Q: The target is an acyl-CoA thioesterase from a Clostridiales bacterium, with this sequence: MFVSETRIHVRYADTDRMGIAHHSNYAVWFEEARTEFMAGLGYSYGRVEDEGVLLPLTDLCCSFKKPARYEQTLVVRVKAVRATCVRLRFHYEVVDAADNALVATGTTDHAWTDRALRPVNVMKLRPEIYRALKDCMREEA

The starting binder is this nanobody: DVQLQESGGGLVQAGGSLRLSCAASGSLSDFKAVGWWRQAPGKEREFVARITRNGETKLADSVKGRFTISIDSAENTLALQMNRLKPEDTAVYYCFAINYYDYWGQGTQVTVSS

The predicted pose of the binder on its target:
């Protein structure tokens, strides 16, 4: 199973006056991590979208375990946990790079669509992407 | 605008080796992943290998144990060492680099004679 890791540096601009990152940042950090995940499969988000296949978000969940603080370095770990011909779900773990302590967990659910946001069957349209996703979800010894 | 240039392709006998290189106009460390795809005549483009900015490597099953991907940070070059080449490895090999969009080289021909 492929797990992508993205390093995020918590900037002052991400935080409130107490130096704690606002929860909305997790959506942005998850998106950056998804982009890195797709690059790890050999696919660019931008080209896939330019070729007419989009992956809009349908649901986002985040569970906060510890605050993220200014100047902290986080590692966002991403894996695909469900892939069908029309849907994709990612799972996220956010840890402190210094001690691997769990900071947050989350999931995002997505639908494959065309540019008009109409559902499409990715197995028919882009079978190589579908196969790459299914392959990265297989367990390895 | 990122430019990628492949080198090291050529004709080699089956069982032989080649080393492909890819030079980039910008730092390779700025990309989420860099690697190689190939396309044989009449076939779809096929993933070969990539290395992430974290140093994780992935190779296609068809080349595992024979090909090695690496980055030379000092020279800012991506390399693909290809050993025990087979006629089935004959293709144009493309260097690629990915951020939000992807960037591709012009390709270099590798021909493996039987």

A: All structures and effects on binding discussed here are computed by a model, not measured.

Q: What happens with E56H in the binder's CDR2 and D102N in its CDR3?

A: The pair is disfavored by the calculation. Neither this design nor the starting nanobody can be placed reliably on the target, so there are no contacts to explain why. Both edits remove a negative charge, but their effects cannot be separated. The starting nanobody remains the parent sequence, on which edits are made and against which they are judged.

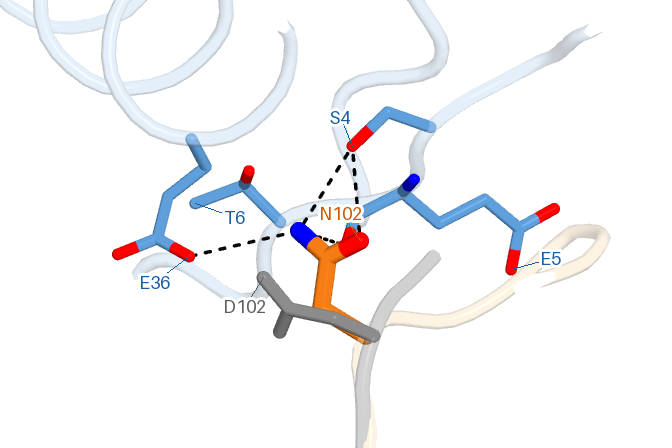
D102N near target S4, E5, T6 and E36, with the old binder laid onto the new pose, the old side chain in gray, the new one in orange and target residues in blue. Each close-up shows one of several predicted models, with close polar atoms joined by dashes; the text goes by what most predictions agree on, which may be fewer bonds.

Q: What about K32Y, in CDR1?

A: This design is more likely to bind, by the model. With lysine there is no dependable pose, whereas the tyrosine rests against T35, E36 and A39 on a target helix. Lysine might seem the natural partner for an acidic patch, but a broad ring probably covers the helix surface better than a thin, flexible chain. K32Y joins the parent sequence.

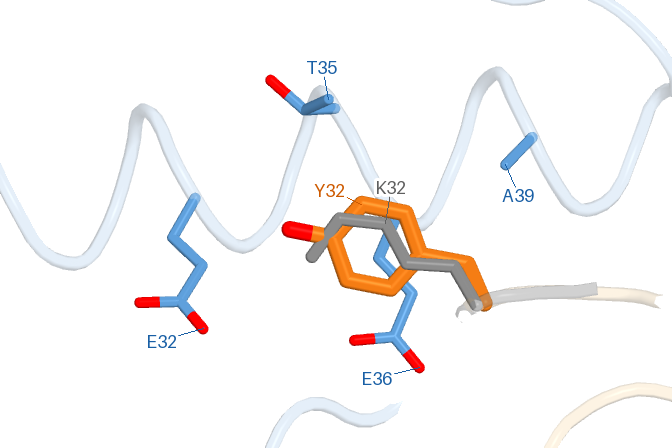
K32Y beside target E32, T35, E36 and A39.

Q: How does Y100H, in CDR3, fare?

A: The calculation is about indifferent to it. The binder's Y100 lies against target Y45 and G46, forms backbone-to-backbone hydrogen bonds with both, and hydrogen-bonds to target E49. Histidine keeps only the backbone bonds, while binder D102 gains a hydrogen bond to target S44. This suggests that the main chain matters more here than the side chain. The parent sequence keeps Y100.

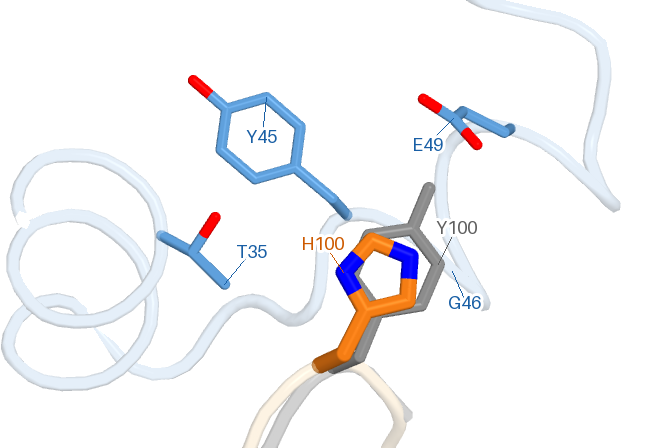
Y100H with target T35, Y45, G46 and E49.

Q: And Y32L in CDR1 together with I98L in CDR3?

A: By the model, that design is far less likely to bind, and it is set aside. In the parent sequence, Y32 covers target T35, E36 and A39, and I98 sits against target A39, G42 and S44. With the two leucines, no reliable pose emerges. Leucine is hydrophobic, but it lacks tyrosine's flat ring and branches at a different carbon from isoleucine, so either edit could spoil the fit.

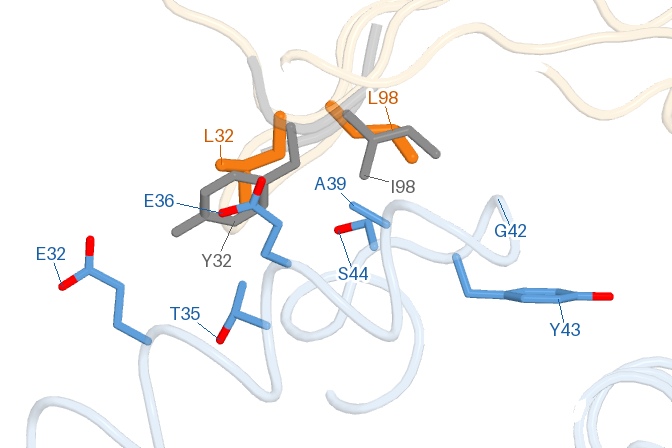
Y32L and I98L with target E32, T35, E36, A39, G42, Y43 and S44.

Q: What does D102L do in CDR3?

A: It is strongly disfavored by the calculation. The binder's D102 forms a salt bridge with target R47, has a backbone hydrogen bond with target S44, and nestles against both. With leucine, the model no longer settles on a pose. Leucine has a similar branched shape but no charge, so the lost pairing with arginine is a plausible cause. D102 stays.

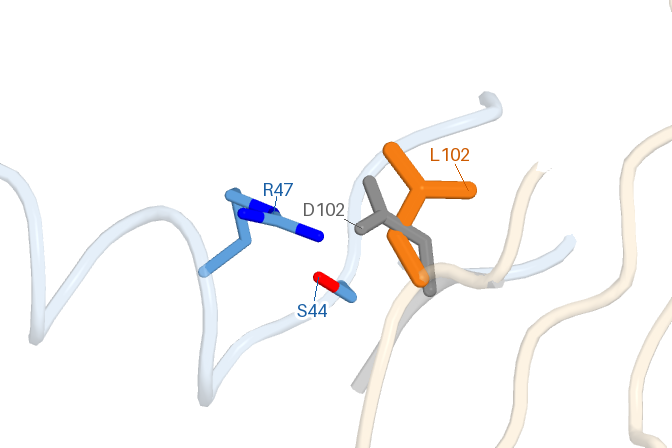
D102L near target S44 and R47, with the variant laid onto the earlier design's pose.

Q: What about D102T at the same position?

A: The model again finds binding far less likely and cannot place the nanobody with confidence. Threonine is small and can form hydrogen bonds, but it cannot replace the salt bridge to target R47. Taken with leucine, it suggests that polarity alone is not enough and that the carboxylate matters. The parent sequence is unchanged.

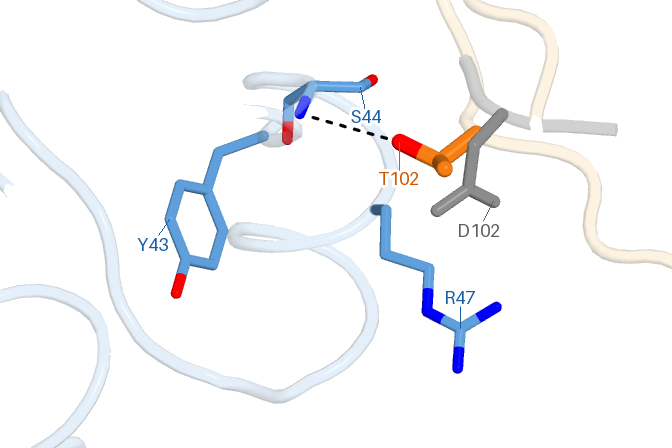
D102T beside target Y43, S44 and R47.

Q: How does R53H, in CDR2, turn out?

A: The calculation heavily disfavors it, so R53 is kept. That arginine lies along target E36 and forms a salt bridge with it, while the histidine design has no trustworthy pose. Histidine is shorter and mostly uncharged at neutral pH, so it probably offers neither the reach nor the charge that suits this acidic stretch of helix.

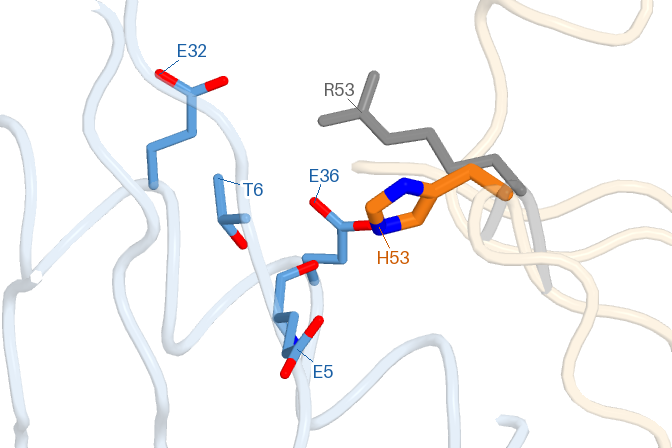
R53H near target E5, T6, E32 and E36, with the variant laid onto the earlier design's pose.

Q: What comes of N54S and E56I, both in CDR2?

A: Together they make the design far more likely to bind, by the model. Beforehand, binder N54 only grazes target E5, and binder E56 hardly reaches target F2 and V3. Afterward, S54 has no consistent contact, but I56 rests on target F2, and binder R50 gains contact with target L41 and G42.

Isoleucine suits a phenylalanine ring better than glutamate does, and removing a negative charge near target E5 may also help. Neither edit is tested alone, so the credit belongs to the pair. Both enter the parent sequence.

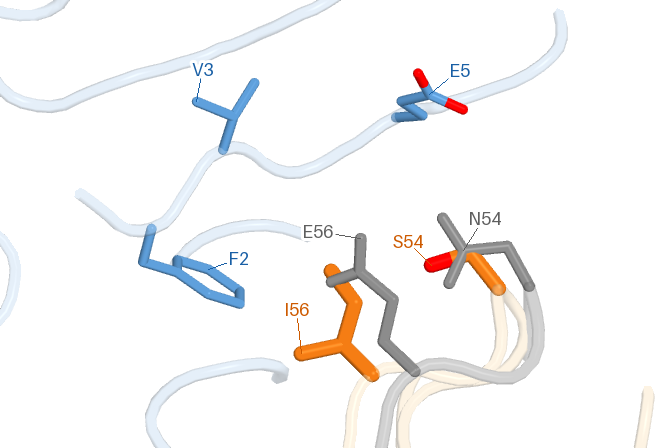
N54S and E56I with target F2, V3 and E5.

Q: What if tryptophan goes into CDR1 and CDR2, as Y32W and I56W?

A: This design is sharply disfavored by the calculation, and neither edit is kept. The contacts do not explain it. Binder W32 still meets target T35, E36 and A39, and W56 still meets target F2. Binder T52 even gains contact with F2, and D102 a hydrogen bond to target S44. One or both rings may simply be too bulky to sit well.

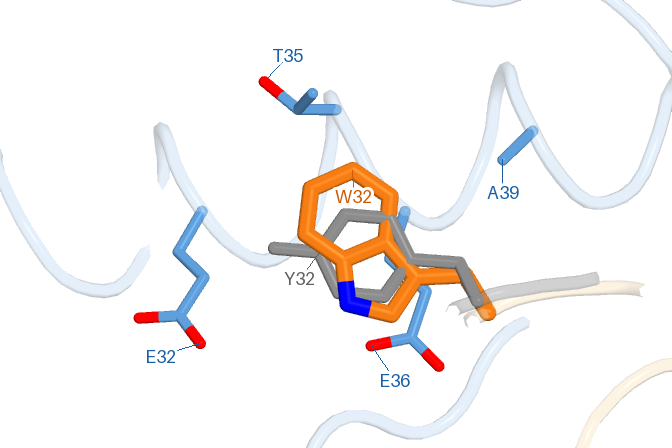
Y32W beside target E32, T35, E36 and A39.

Q: And R50T, in CDR2?

A: The calculation favors it. The binder's R50 hydrogen-bonds to the backbone of target G40 and L41 and lies across G40, L41 and G42. Threonine keeps only the bond and contact with G40. Elsewhere, binder A33 now meets target A39, framework W37 meets target G42, and binder Y32 trades target A39 for target E32.

A shorter side chain may let the surrounding binder surface settle closer, so a residue can lose contacts while the predicted interface improves. R50T is carried into the parent sequence.

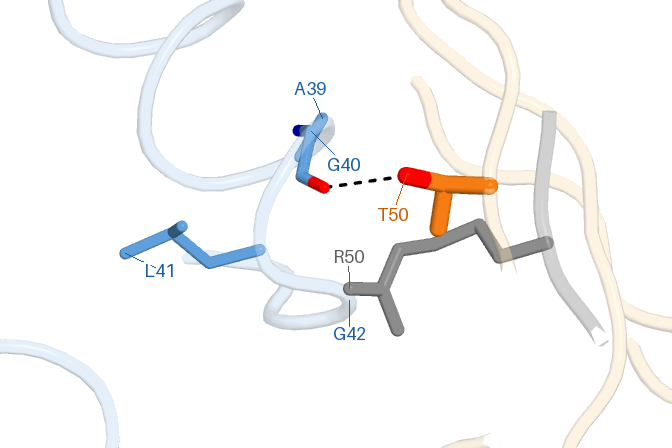
R50T with target A39, G40, L41 and G42.

Q: What is the effect of Y100R in CDR3?

A: By the model, binding is about as likely as before. Arginine keeps the backbone hydrogen bond with target G46 and replaces tyrosine's hydrogen bond to target E49 with a salt bridge, but gives up the packing against target Y45 and G46. The new charge pair brings no clear net gain, and Y100 stays.

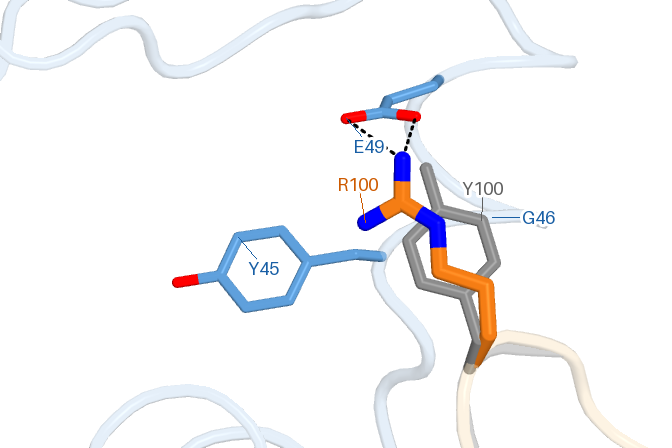
Y100R beside target Y45, G46 and E49.

Q: How about Y101R with D102G, neighbors in CDR3?

A: The model rates this design much less likely to bind, and it is dropped. Binder Y101 loses its contact with target G46, and D102 its hydrogen bond to target S44 and salt bridge with target R47. Both replacements merely brush S44, and binder framework F47 comes away from target G42. The earlier edits at 102 suggest that losing the aspartate could be enough, so the share of Y101R is unknown.

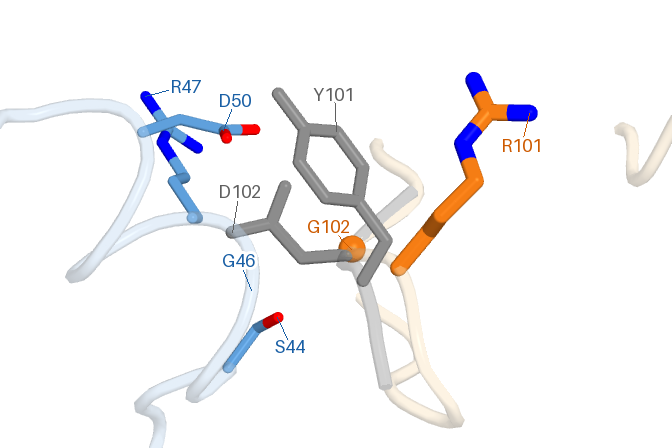
Y101R and D102G with target S44, G46, R47 and D50.

Q: What does Y100D do?

A: It is neither clearly favored nor disfavored by the calculation, and the parent sequence stands. Aspartate loses the ring's contacts with target Y45 and G46 and the bond to target E49, and binder D102 loses its hydrogen bond to target S44. The backbone bond with G46 survives, as it does with histidine and arginine, which may be why such different side chains are tolerated.

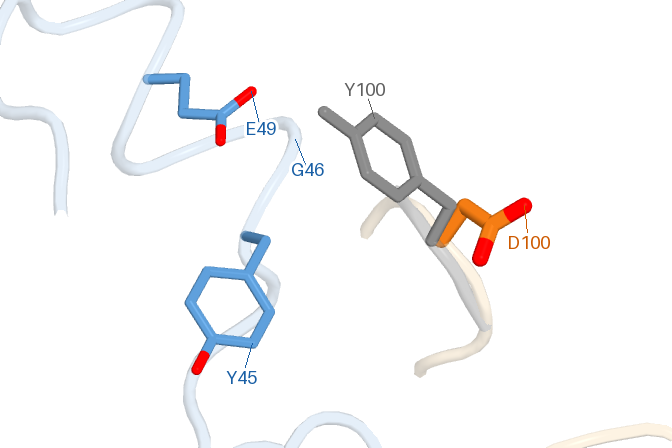
Y100D near target Y45, G46 and E49.

Q: And Y32F, in CDR1?

A: The modelled likelihood of binding hardly changes. Phenylalanine covers target E32, T35 and E36 just as tyrosine does, suggesting that the ring does the work and the hydroxyl is dispensable. Binder Y100 loses its packing against target Y45 and G46 and its bond to E49, consistent with that side chain mattering little. The parent sequence retains Y32.

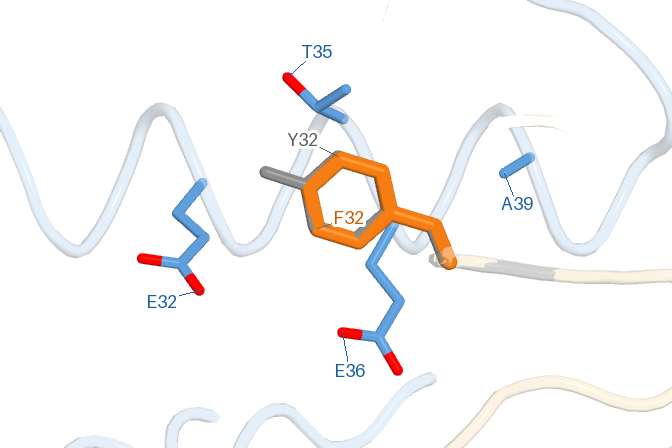
Y32F with target E32, T35 and E36.

Q: How does I56Y, in CDR2, compare?

A: It is strongly disfavored by the calculation, so I56 remains. The isoleucine touches target F2 and E5, but tyrosine touches only F2. Binder S54 loses the hydrogen bond it now makes to the target's E5 backbone, and framework W37 and F47 lose contact with target G42 and L41, respectively. Binder Y32 gains contact with target A39, and Y100 a backbone hydrogen bond to target S44, without making up the difference. The larger side chain probably shifts how the whole nanobody sits.

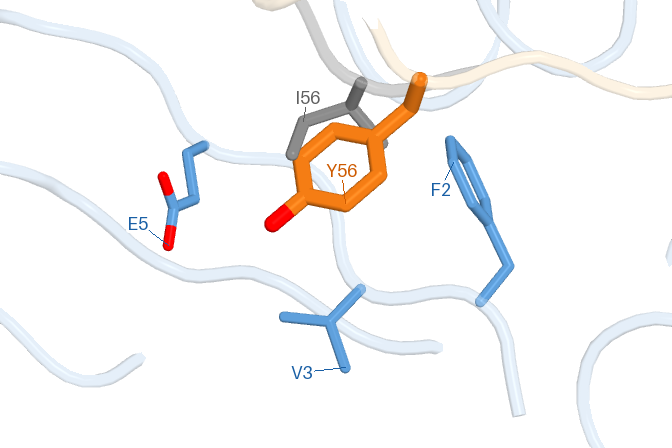
I56Y beside target F2, V3 and E5.

Q: What about I56N in CDR2 with N99S in CDR3?

A: This design is less likely to bind, by the model, and is not carried forward. Binder N56 touches target F2 and S4 and hydrogen-bonds to the E5 backbone, in place of isoleucine's packing against F2 and E5. Binder position 99 stays marginal, skimming target T35 before and S44 after. Binder T52 gains contact with target E36, and S54 a hydrogen bond to it. The added polar contacts may not repay the loss of a hydrophobic partner for F2, though N99S could also contribute.

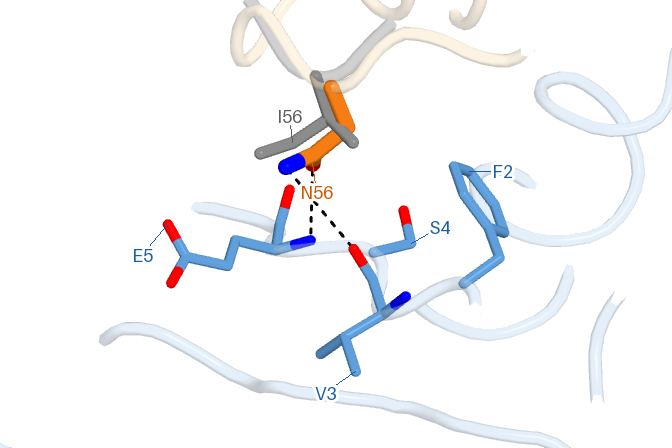
I56N with target F2, V3, S4 and E5.

Q: Which design comes out best overall?

A: The one carrying K32Y, R50T, N54S and E56I. By the model, it is far more likely to bind than the starting nanobody, and its interface is predicted with confidence.

Its sequence is: DVQLQESGGGLVQAGGSLRLSCAASGSLSDFYAVGWWRQAPGKEREFVATITRSGITKLADSVKGRFTISIDSAENTLALQMNRLKPEDTAVYYCFAINYYDYWGQGTQVTVSS

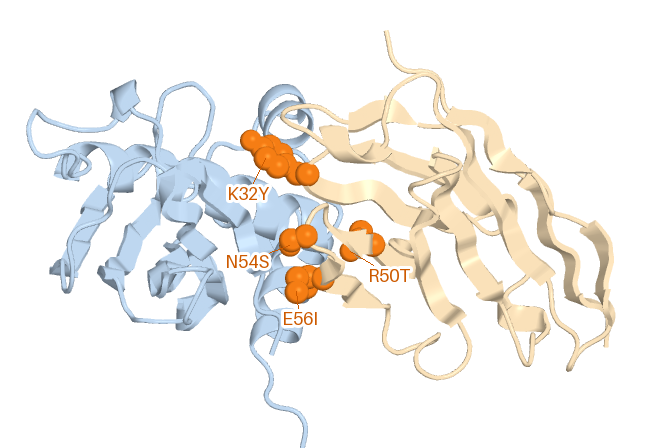
The whole final complex, with the target in pale blue, the binder in pale orange and the side chains that differ from the start as orange spheres.

Q: What does this target want from a binder?

A: The predictions favor a close fit over target A39 through S44, supplied by binder A33, W37, F47, T50, F96 and I98, with compact threonine preferred to arginine at 50. They favor a tyrosine or phenylalanine ring at binder 32 against the target helix, and a medium-sized hydrophobic side chain, isoleucine, at 56 against target F2, alongside serine at 54.

Around that center they favor matched charges: binder R53 with target E32 and E36, and binder D102 with target R47. Binder framework D61 and K64 also pair with target R138 and E140, though no edit tests them. Binder 100 accepts varied side chains, all keeping its backbone bond to target G46.

The predictions argue against removing the charge at binder 53 or 102 and against a bulky aromatic at 56. Less certainly, because those edits come in pairs, they also disfavor a polar residue at 56 and leucine or tryptophan at 32.